The target was a bacterial DUF433 domain-containing protein.

Target sequence: MINLSTVAHRDPEILSGAVVFIGTRVPVNSLFDYLEAGESLEEFLRQFPSVQRQQVIEVLEAARESVTTDALAA

Starting nanobody (VHH): EVQLVESGGGVVQPGGSLRLSCAASGFILRLDYMAWYRQAAGIERELIASIDLGSSINYVDSVKGRFTISRDNSENTMYLQMNSLRAEDTGLYYCARLNPDTDEPDYWGQGTLVTVSS

Predicted complex (target, then binder):
């Protein structure tokens, strides 16, 4: 189980409490939106340079774990 | 490469309408923090309308109810519909992509001129 609290959080003052990468005002949803639009992880990082690559990797790993262990276990 | 190209400016009488376009390339406009600014002669550029990363739209008081920001996801284009135009709306209009962490523009277009006069 990947603990995301070190890479993402909610702050009621940022985008009405959307989940953002810690240290930024960039929503985690923006990463998935870019990937779903066919853009690379590198393009996302170029467009939002305050987001660290490691933060992105950890979010992607948590999503992978959720899909491959938690979601199908149901 | 990020590019923004404004169009749709022109000369219009008071009370008239114009629709400005901002065509974007090098990024996905609908997924970014975007804004319209304007600059009257001898004045700094001022923010007039924005769409943030949460898709919330904000206007300054001087344009509320008269201007509408929107975007067309299939065309990678943002628009500014300007109704009930007044002489004080005269100026150079810019679209911009904003840095979400600073609320300041990272990229600007070339600007499109709007002149409201009789």
């Amino acid at each position: 189980m990947i603990n995301l609290s070190t890479v993402a959080h909610r702050d009621p003052e940022i985008l009405s409490g959307a989940v953002v990468f810690i240290g930024t005002r960039v929503p985690v949803n923006s990463l998935f939106d870019y990937l779903e639009a066919g853009e690379s992880l590198e393009e996302f990082l170029r467009q939002f340079p305050s987001v660290q690559r490691q933060q992105v990797i950890e979010v992607l790993e948590a999503a992978r774990e959720s899909v491959t262990t938690d979601a199908l276990a149901a | 490469e990020v590019q923004l190209v404004e169009s749709g400016g022109g000369v219009v009488q008071p009370g008239g309408s114009l629709r400005l376009s901002c065509a974007a390339s090098g990024f996905i406009l609908r997924l970014d923090y975007m804004a319209w600014y304007r600059q009257a002669a001898g004045i700094e550029r001022e923010l007039i309308a924005s769409i943030d990363l949460g898709s919330s739209i904000n206007y300054v008081d001087s344009v509320k109810g008269r201007f509408t920001i929107s975007r067309d996801n299939s065309e990678n284009t943002m628009y500014l519909q300007m109704n009930s135009l007044r002489a004080e709306d005269t100026g150079l209009y810019y679209c911009a992509r904003l840095n979400p962490d600073t609320d300041e523009p990272d990229y600007w277009g070339q600007g499109t001129l709007v002149t409201v006069s009789s």

Every structure and outcome here reflects a computed picture of the interface, and none was measured at the bench.

The first step, L31->Y + D32->W in the binder's CDR1, sharply decreased predicted affinity. Binder L31 had rested against the target's helical residues D33 and Y34, while binder D32 had only grazed target Y34, Q47 and F48. The variant could not be placed on the target with confidence. Two adjacent aromatic side chains may have been too bulky, but neither could be singled out. The starting design remained the reference, the best design so far, on which the next mutation was made and judged.

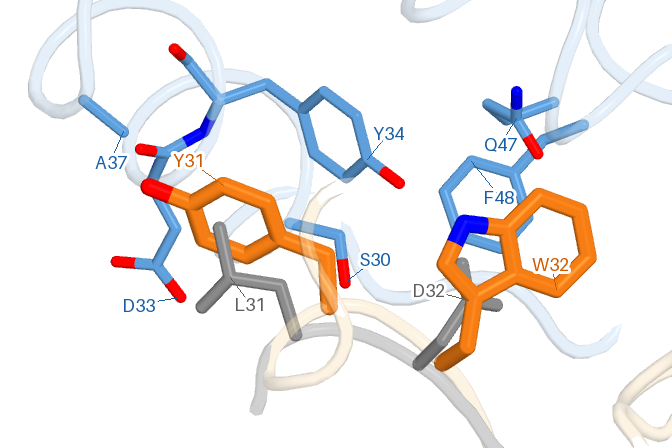
L31->Y + D32->W laid onto the earlier pose, with old side chains in gray, new ones in orange and target residues, including D33, Y34, Q47 and F48, in blue. Throughout, dashed lines are the polar contacts of just the one model drawn; only those that persist from model to model count as bonds in the text.

With G54->V in CDR2, the modelled interaction got stronger. Glycine, having no side chain, had scarcely reached L15 in a target loop, whereas valine packed against it. A small branched hydrocarbon is a natural partner for leucine, and burying the two surfaces together probably accounted for the gain. This variant became the reference.

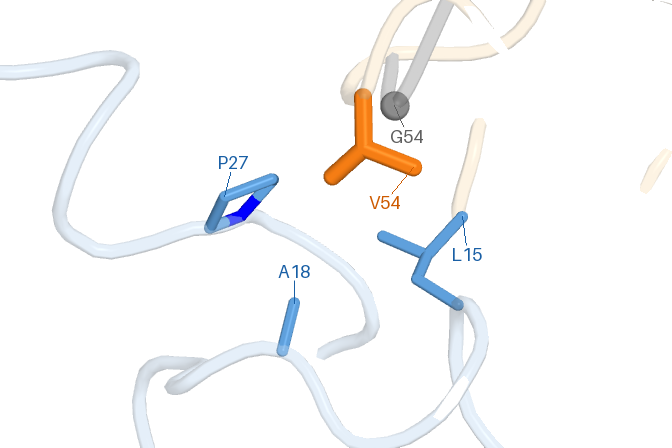
G54->V beside target L15, A18 and P27.

The variant carrying S55->G + D106->E was predicted to bind more tightly, and both mutations were kept. Neither position, in CDR2 and CDR3 respectively, held a lasting contact with the target before or after. Elsewhere, binder R97, already hydrogen-bonded to target Q47, gained a bond to that residue's backbone. An indirect adjustment of the loops was plausible, although the contributions of the two mutations could not be separated.

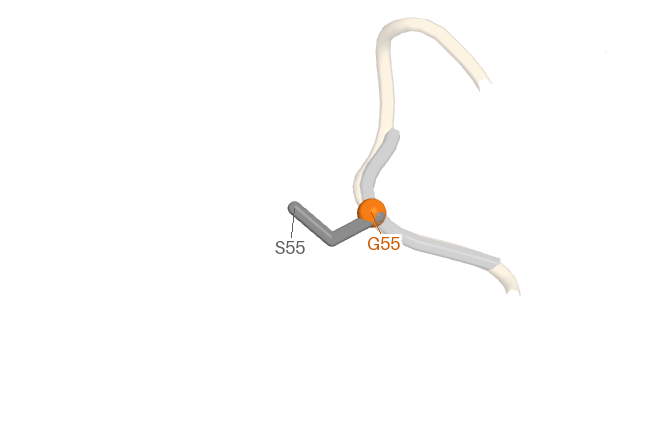
S55->G, with no target residue near enough to be drawn.

D32->A + R97->P left predicted affinity about the same, so the reference stood. Alanine gave up the aspartate's faint contacts with target Y34, Q47 and F48. Proline, which cannot donate a hydrogen bond, lost the bonds that arginine had made from CDR3 to target Q47, and the backbone of binder G26 let go of that residue too. The contacts did not explain why so much loss was tolerated. Those bonds may have been worth little, or one mutation may have offset the other.

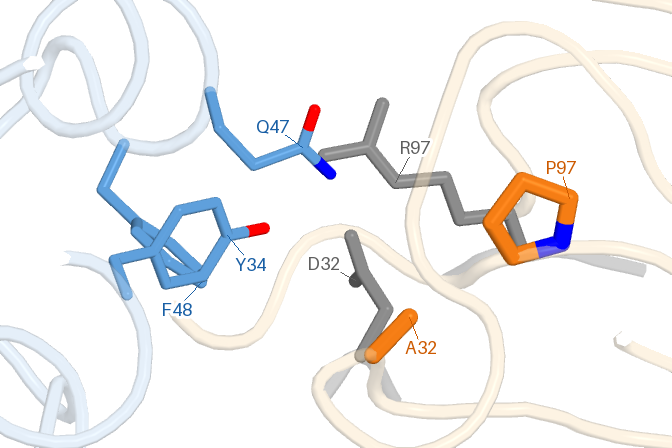
D32->A + R97->P near target Y34, Q47 and F48.

I28->T in CDR1 was expected to hurt and was not retained. Isoleucine had lain against target E39, which the shorter, more polar threonine only brushed. The bond from binder G26 to target Q47 disappeared, as did that from binder R97 to the Q47 backbone. Glutamate has a hydrocarbon stem beneath its charge, and isoleucine may have suited that surface while steadying the surrounding loop.

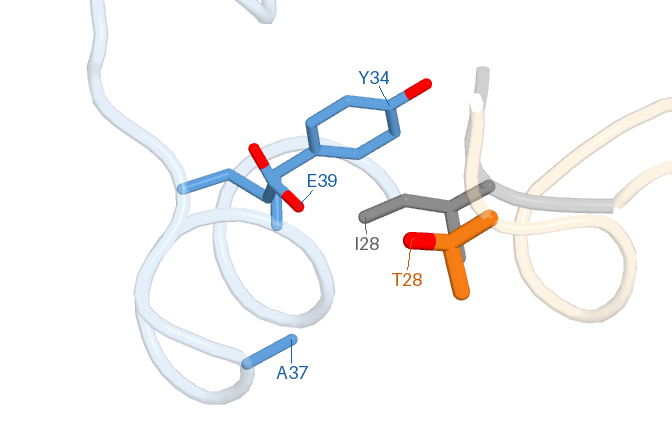
I28->T with target Y34, A37 and E39.

After P100->Y in CDR3, the nanobody was expected to be a much weaker binder, and the reference was unchanged. Proline had nestled against target V26 and F48, with its backbone hydrogen-bonded to target R25. Tyrosine preserved all of this, reached target P49 and formed hydrogen bonds with target S50, while binder R97 lost its bond to the backbone of target Q47. The richer contacts did not explain so large a decline. One possibility was that proline's ring, which restricts backbone rotation, had held CDR3 in a favorable shape.

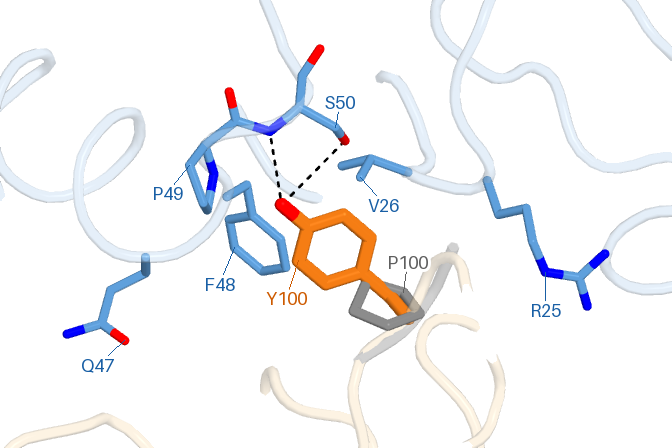
P100->Y among target R25, V26, F48, P49 and S50.

A smaller replacement at the same position, P100->V, decreased predicted affinity and was also set aside. Valine kept the backbone bond to target R25 and leaned on target R25 and V26, but no longer on F48. Binder G26 also lost its bond to target Q47. Matching proline in size and nonpolar character was apparently not enough.

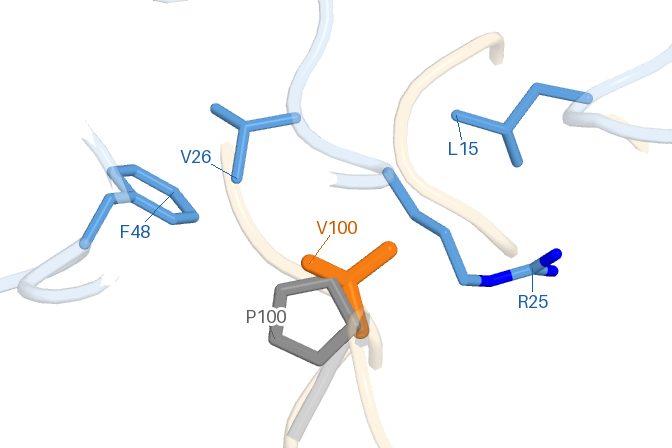
P100->V with target L15, R25, V26 and F48.

Predicted affinity increased with D32->H in CDR1. Where aspartate had merely skimmed target Y34, Q47 and F48, histidine packed against all three and formed a hydrogen bond with Y34. Its flat ring, both aromatic and polar, probably suited this patch better than a carboxylate, which is costly to strip of water. The gain came even though binder R97 lost its bond to the backbone of target Q47. H32 was carried into the new reference.

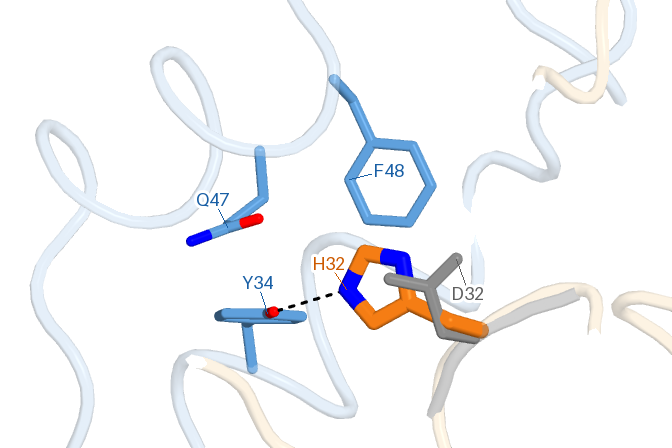
D32->H facing target Y34, Q47 and F48.

L31->Y, now made alone, had no appreciable effect on the modelled interaction and was not adopted. Tyrosine covered target D33 and Y34 as leucine had, although binder P100 lost its packing against target F48. This tolerance suggested that the trouble in the first step had come from the tryptophan or from the pairing, though the surrounding sequence had since changed.

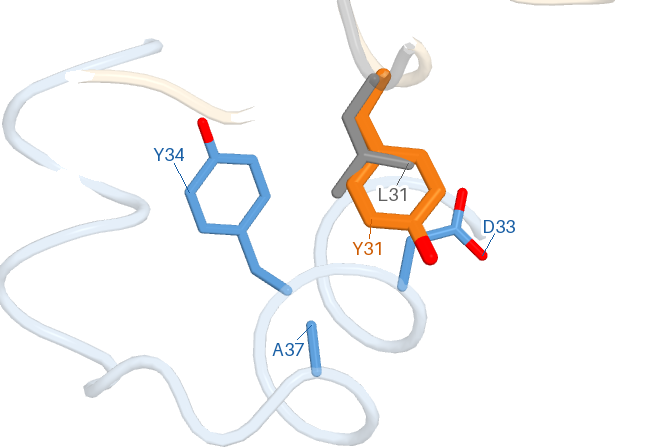
L31->Y alongside target D33, Y34 and A37.

The P100->E variant was predicted to bind more weakly, so proline stayed. In the current reference, proline made its backbone bond to target R25 and lay against target F48. Glutamate kept both interactions and added packing with target V26, so the contacts offered no explanation. A looser loop was again a candidate, perhaps compounded by a charge placed beside nonpolar side chains.

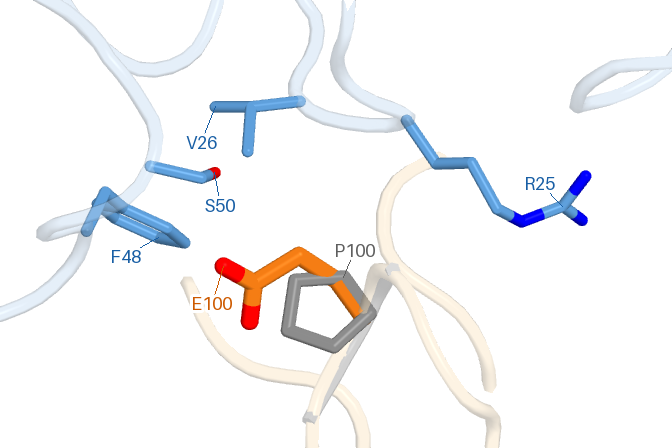
P100->E with target R25, V26, F48 and S50.

The modelled interaction got weaker with H32->M + P100->V, and neither mutation was kept. Methionine still lay against target Y34 and F48, but lacked histidine's hydrogen bond to Y34 and its packing with Q47. Valine retained the backbone bond to target R25 and again settled on R25 and V26 in place of F48. Binder D103 gained a salt bridge to target R25, while binder G26 lost its bond to target Q47. Since valine had already been unfavorable alone, methionine's share remained uncertain.

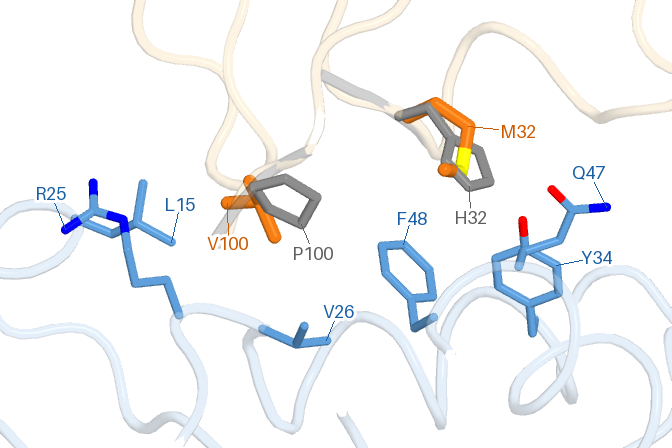
H32->M + P100->V amid target R25, V26, Y34, Q47 and F48.

R30->N in CDR1 was expected neither to help nor to hurt, and the reference was retained. Arginine had made only glancing contact with target A37, and asparagine made none that persisted. The position seemed to lie at the rim of the interface, where the long, positive side chain contributed little.

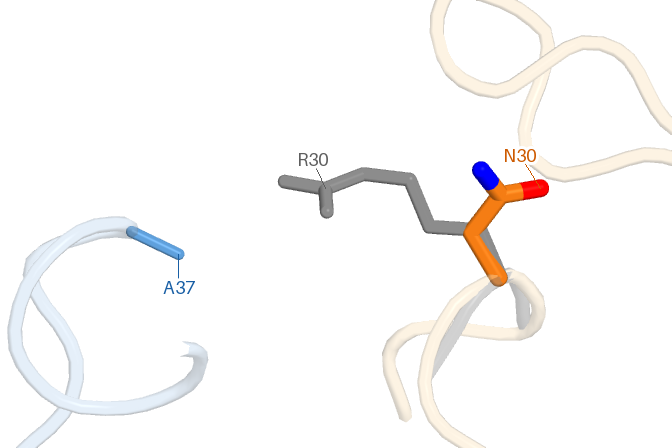
R30->N near target A37.

L53->F in CDR2 lowered predicted affinity and was dropped. Leucine had fitted against target P27 and F48. Phenylalanine did so too and extended to target L15, but binder D52 and V54 both lost their packing there. The larger ring appeared to gain its contact at the expense of its neighbors, undoing the one that G54->V had introduced.

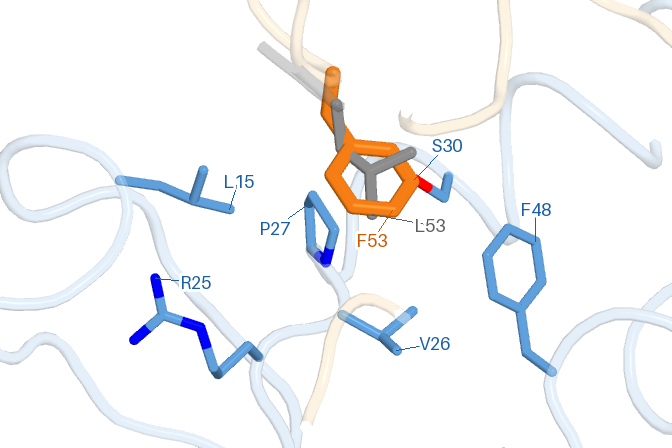
L53->F with target residues including L15, P27 and F48.

With R30->L + D52->E, the design was expected to be a weaker binder and did not replace the reference. Leucine lost arginine's slight touch on target A37. In CDR2, aspartate had sat against target L15, which the longer glutamate hardly met. Given the earlier tolerance at binder position 30, the poorer fit at position 52 was the likelier cause, but no variant isolated it.

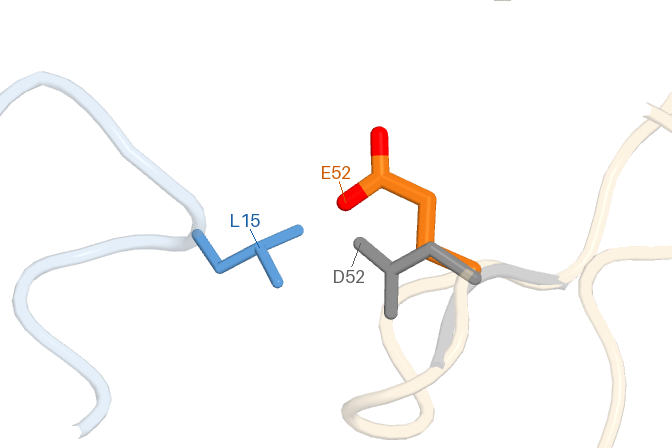
D52->E next to target L15.

Predicted affinity fell steeply with P100->L, which was discarded. Leucine maintained the backbone bond to target R25 but left target F48 for L15, R25 and V26. Binder D103 formed a salt bridge with target R25, and over in CDR1, I28 shifted from target E39 to Y34. Changes so widely spread suggested that the nanobody had been reseated. Every replacement for proline had fared worse, in keeping with a role for its ring, and the bulky tyrosine and leucine had fared worst.

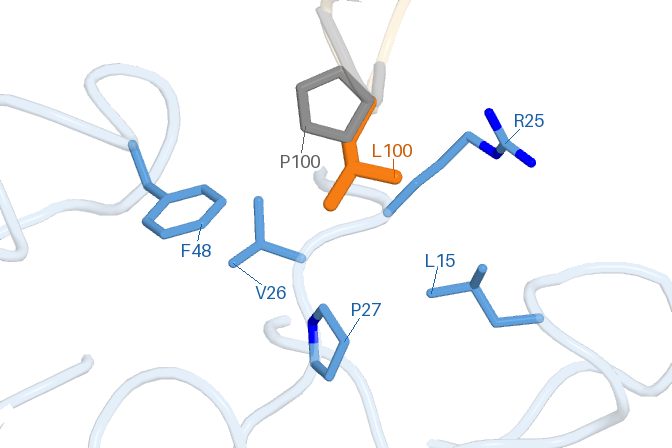
P100->L among target L15, R25, V26, P27 and F48.

The G26->E variant was predicted to bind about as tightly as the reference, which stayed in place. This CDR1 position bonded to target Q47 through its backbone, and glutamate did so just as glycine had. A main-chain contact can survive a change of side chain when there is room for the added atoms, as there seemed to be here.

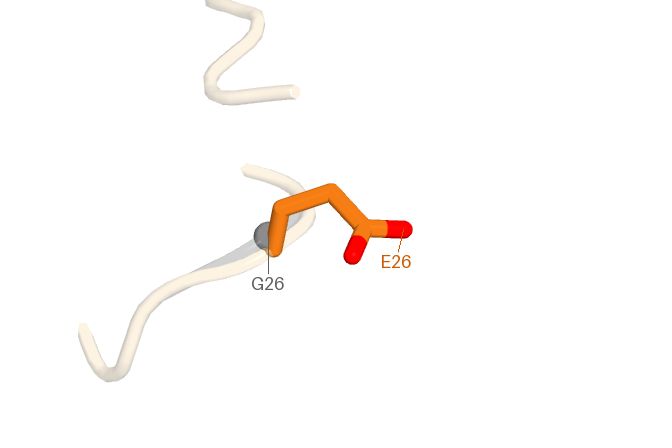
G26->E, with no target residue close enough to appear.

D101->L in CDR3 weakened the modelled interaction and was not carried forward. Aspartate had rested on target T24 and made hydrogen bonds to target S50 and the backbone of target R25. Leucine only skirted target G23, R25 and S50, and binder P100 lost its packing with target F48. Although similar in shape, leucine's side chain cannot accept hydrogen bonds, which probably left this part of the loop without its anchor.

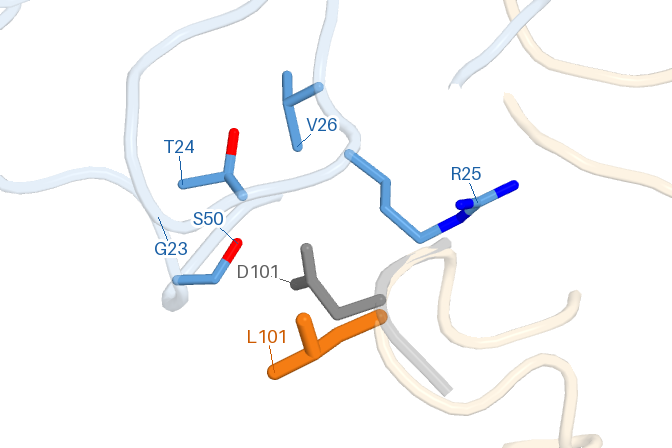
D101->L with target G23, T24, R25, V26 and S50.

H32->L was expected to hurt, so histidine was retained. Leucine kept the packing with target F48 but lost that with Y34 and Q47, along with the hydrogen bond to Y34. Binder G26 also lost its bond to target Q47, while binder V54 gained contact with target P27. Together with the methionine variant, this suggested that the site rewarded a polar ring more than hydrophobicity alone.

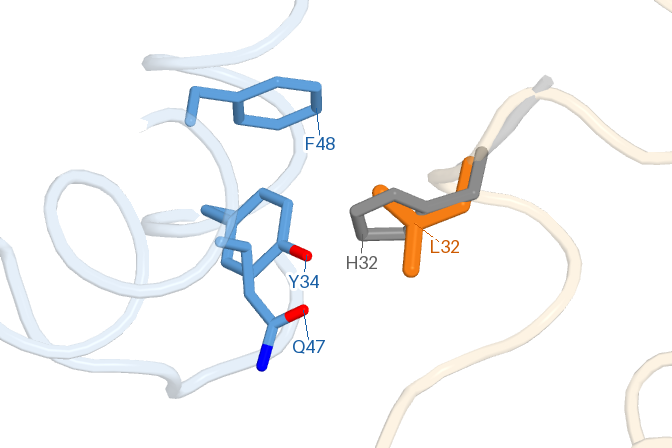
H32->L beside target Y34, Q47 and F48.

The best design overall carried D32->H + G54->V + S55->G + D106->E. Its interface was modelled with confidence, and it was predicted to bind far more tightly than the starting nanobody.

Final sequence: EVQLVESGGGVVQPGGSLRLSCAASGFILRLHYMAWYRQAAGIERELIASIDLVGSINYVDSVKGRFTISRDNSENTMYLQMNSLRAEDTGLYYCARLNPDTDEPEYWGQGTLVTVSS

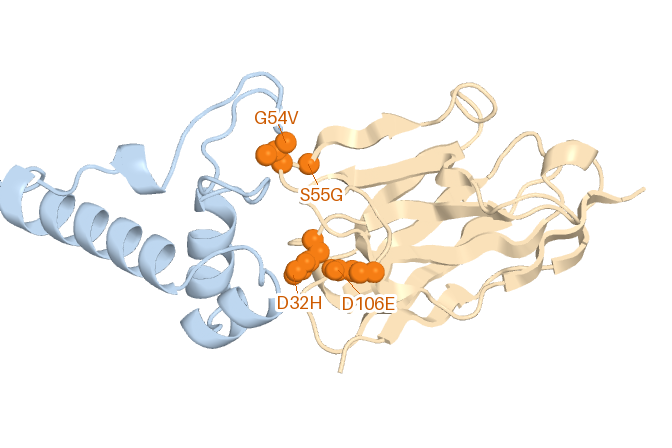
The whole final complex, with the target in pale blue, the binder in pale orange and the side chains that differ from the start as orange spheres.

Against this target, the predictions favored a polar ring, histidine, at binder position 32, where it met target Y34, Q47 and F48. In CDR3 they favored a rigid proline at 100, beside target R25 and F48, and a short hydrogen-bond acceptor, aspartate, at 101 for target R25 and S50. Aliphatic side chains supplied much of the remaining fit: isoleucine at 28 against target E39, leucine at 53 against target P27 and F48, and valine at 54, sharing target L15 with binder D52. Binder G55 and E106 were favored as a pair, without steady contacts of their own.

Binder positions 26, 30 and 31 each tolerated a substitution, as did 97 when changed together with 32. The predictions argued against replacing binder P100, removing the hydrogen-bonding groups at 32 or 101, putting a smaller polar residue at 28, enlarging 53, or placing large aromatics at both 31 and 32. At positions 53 and 100, they preferred the existing fit even to side chains that touched more of the target.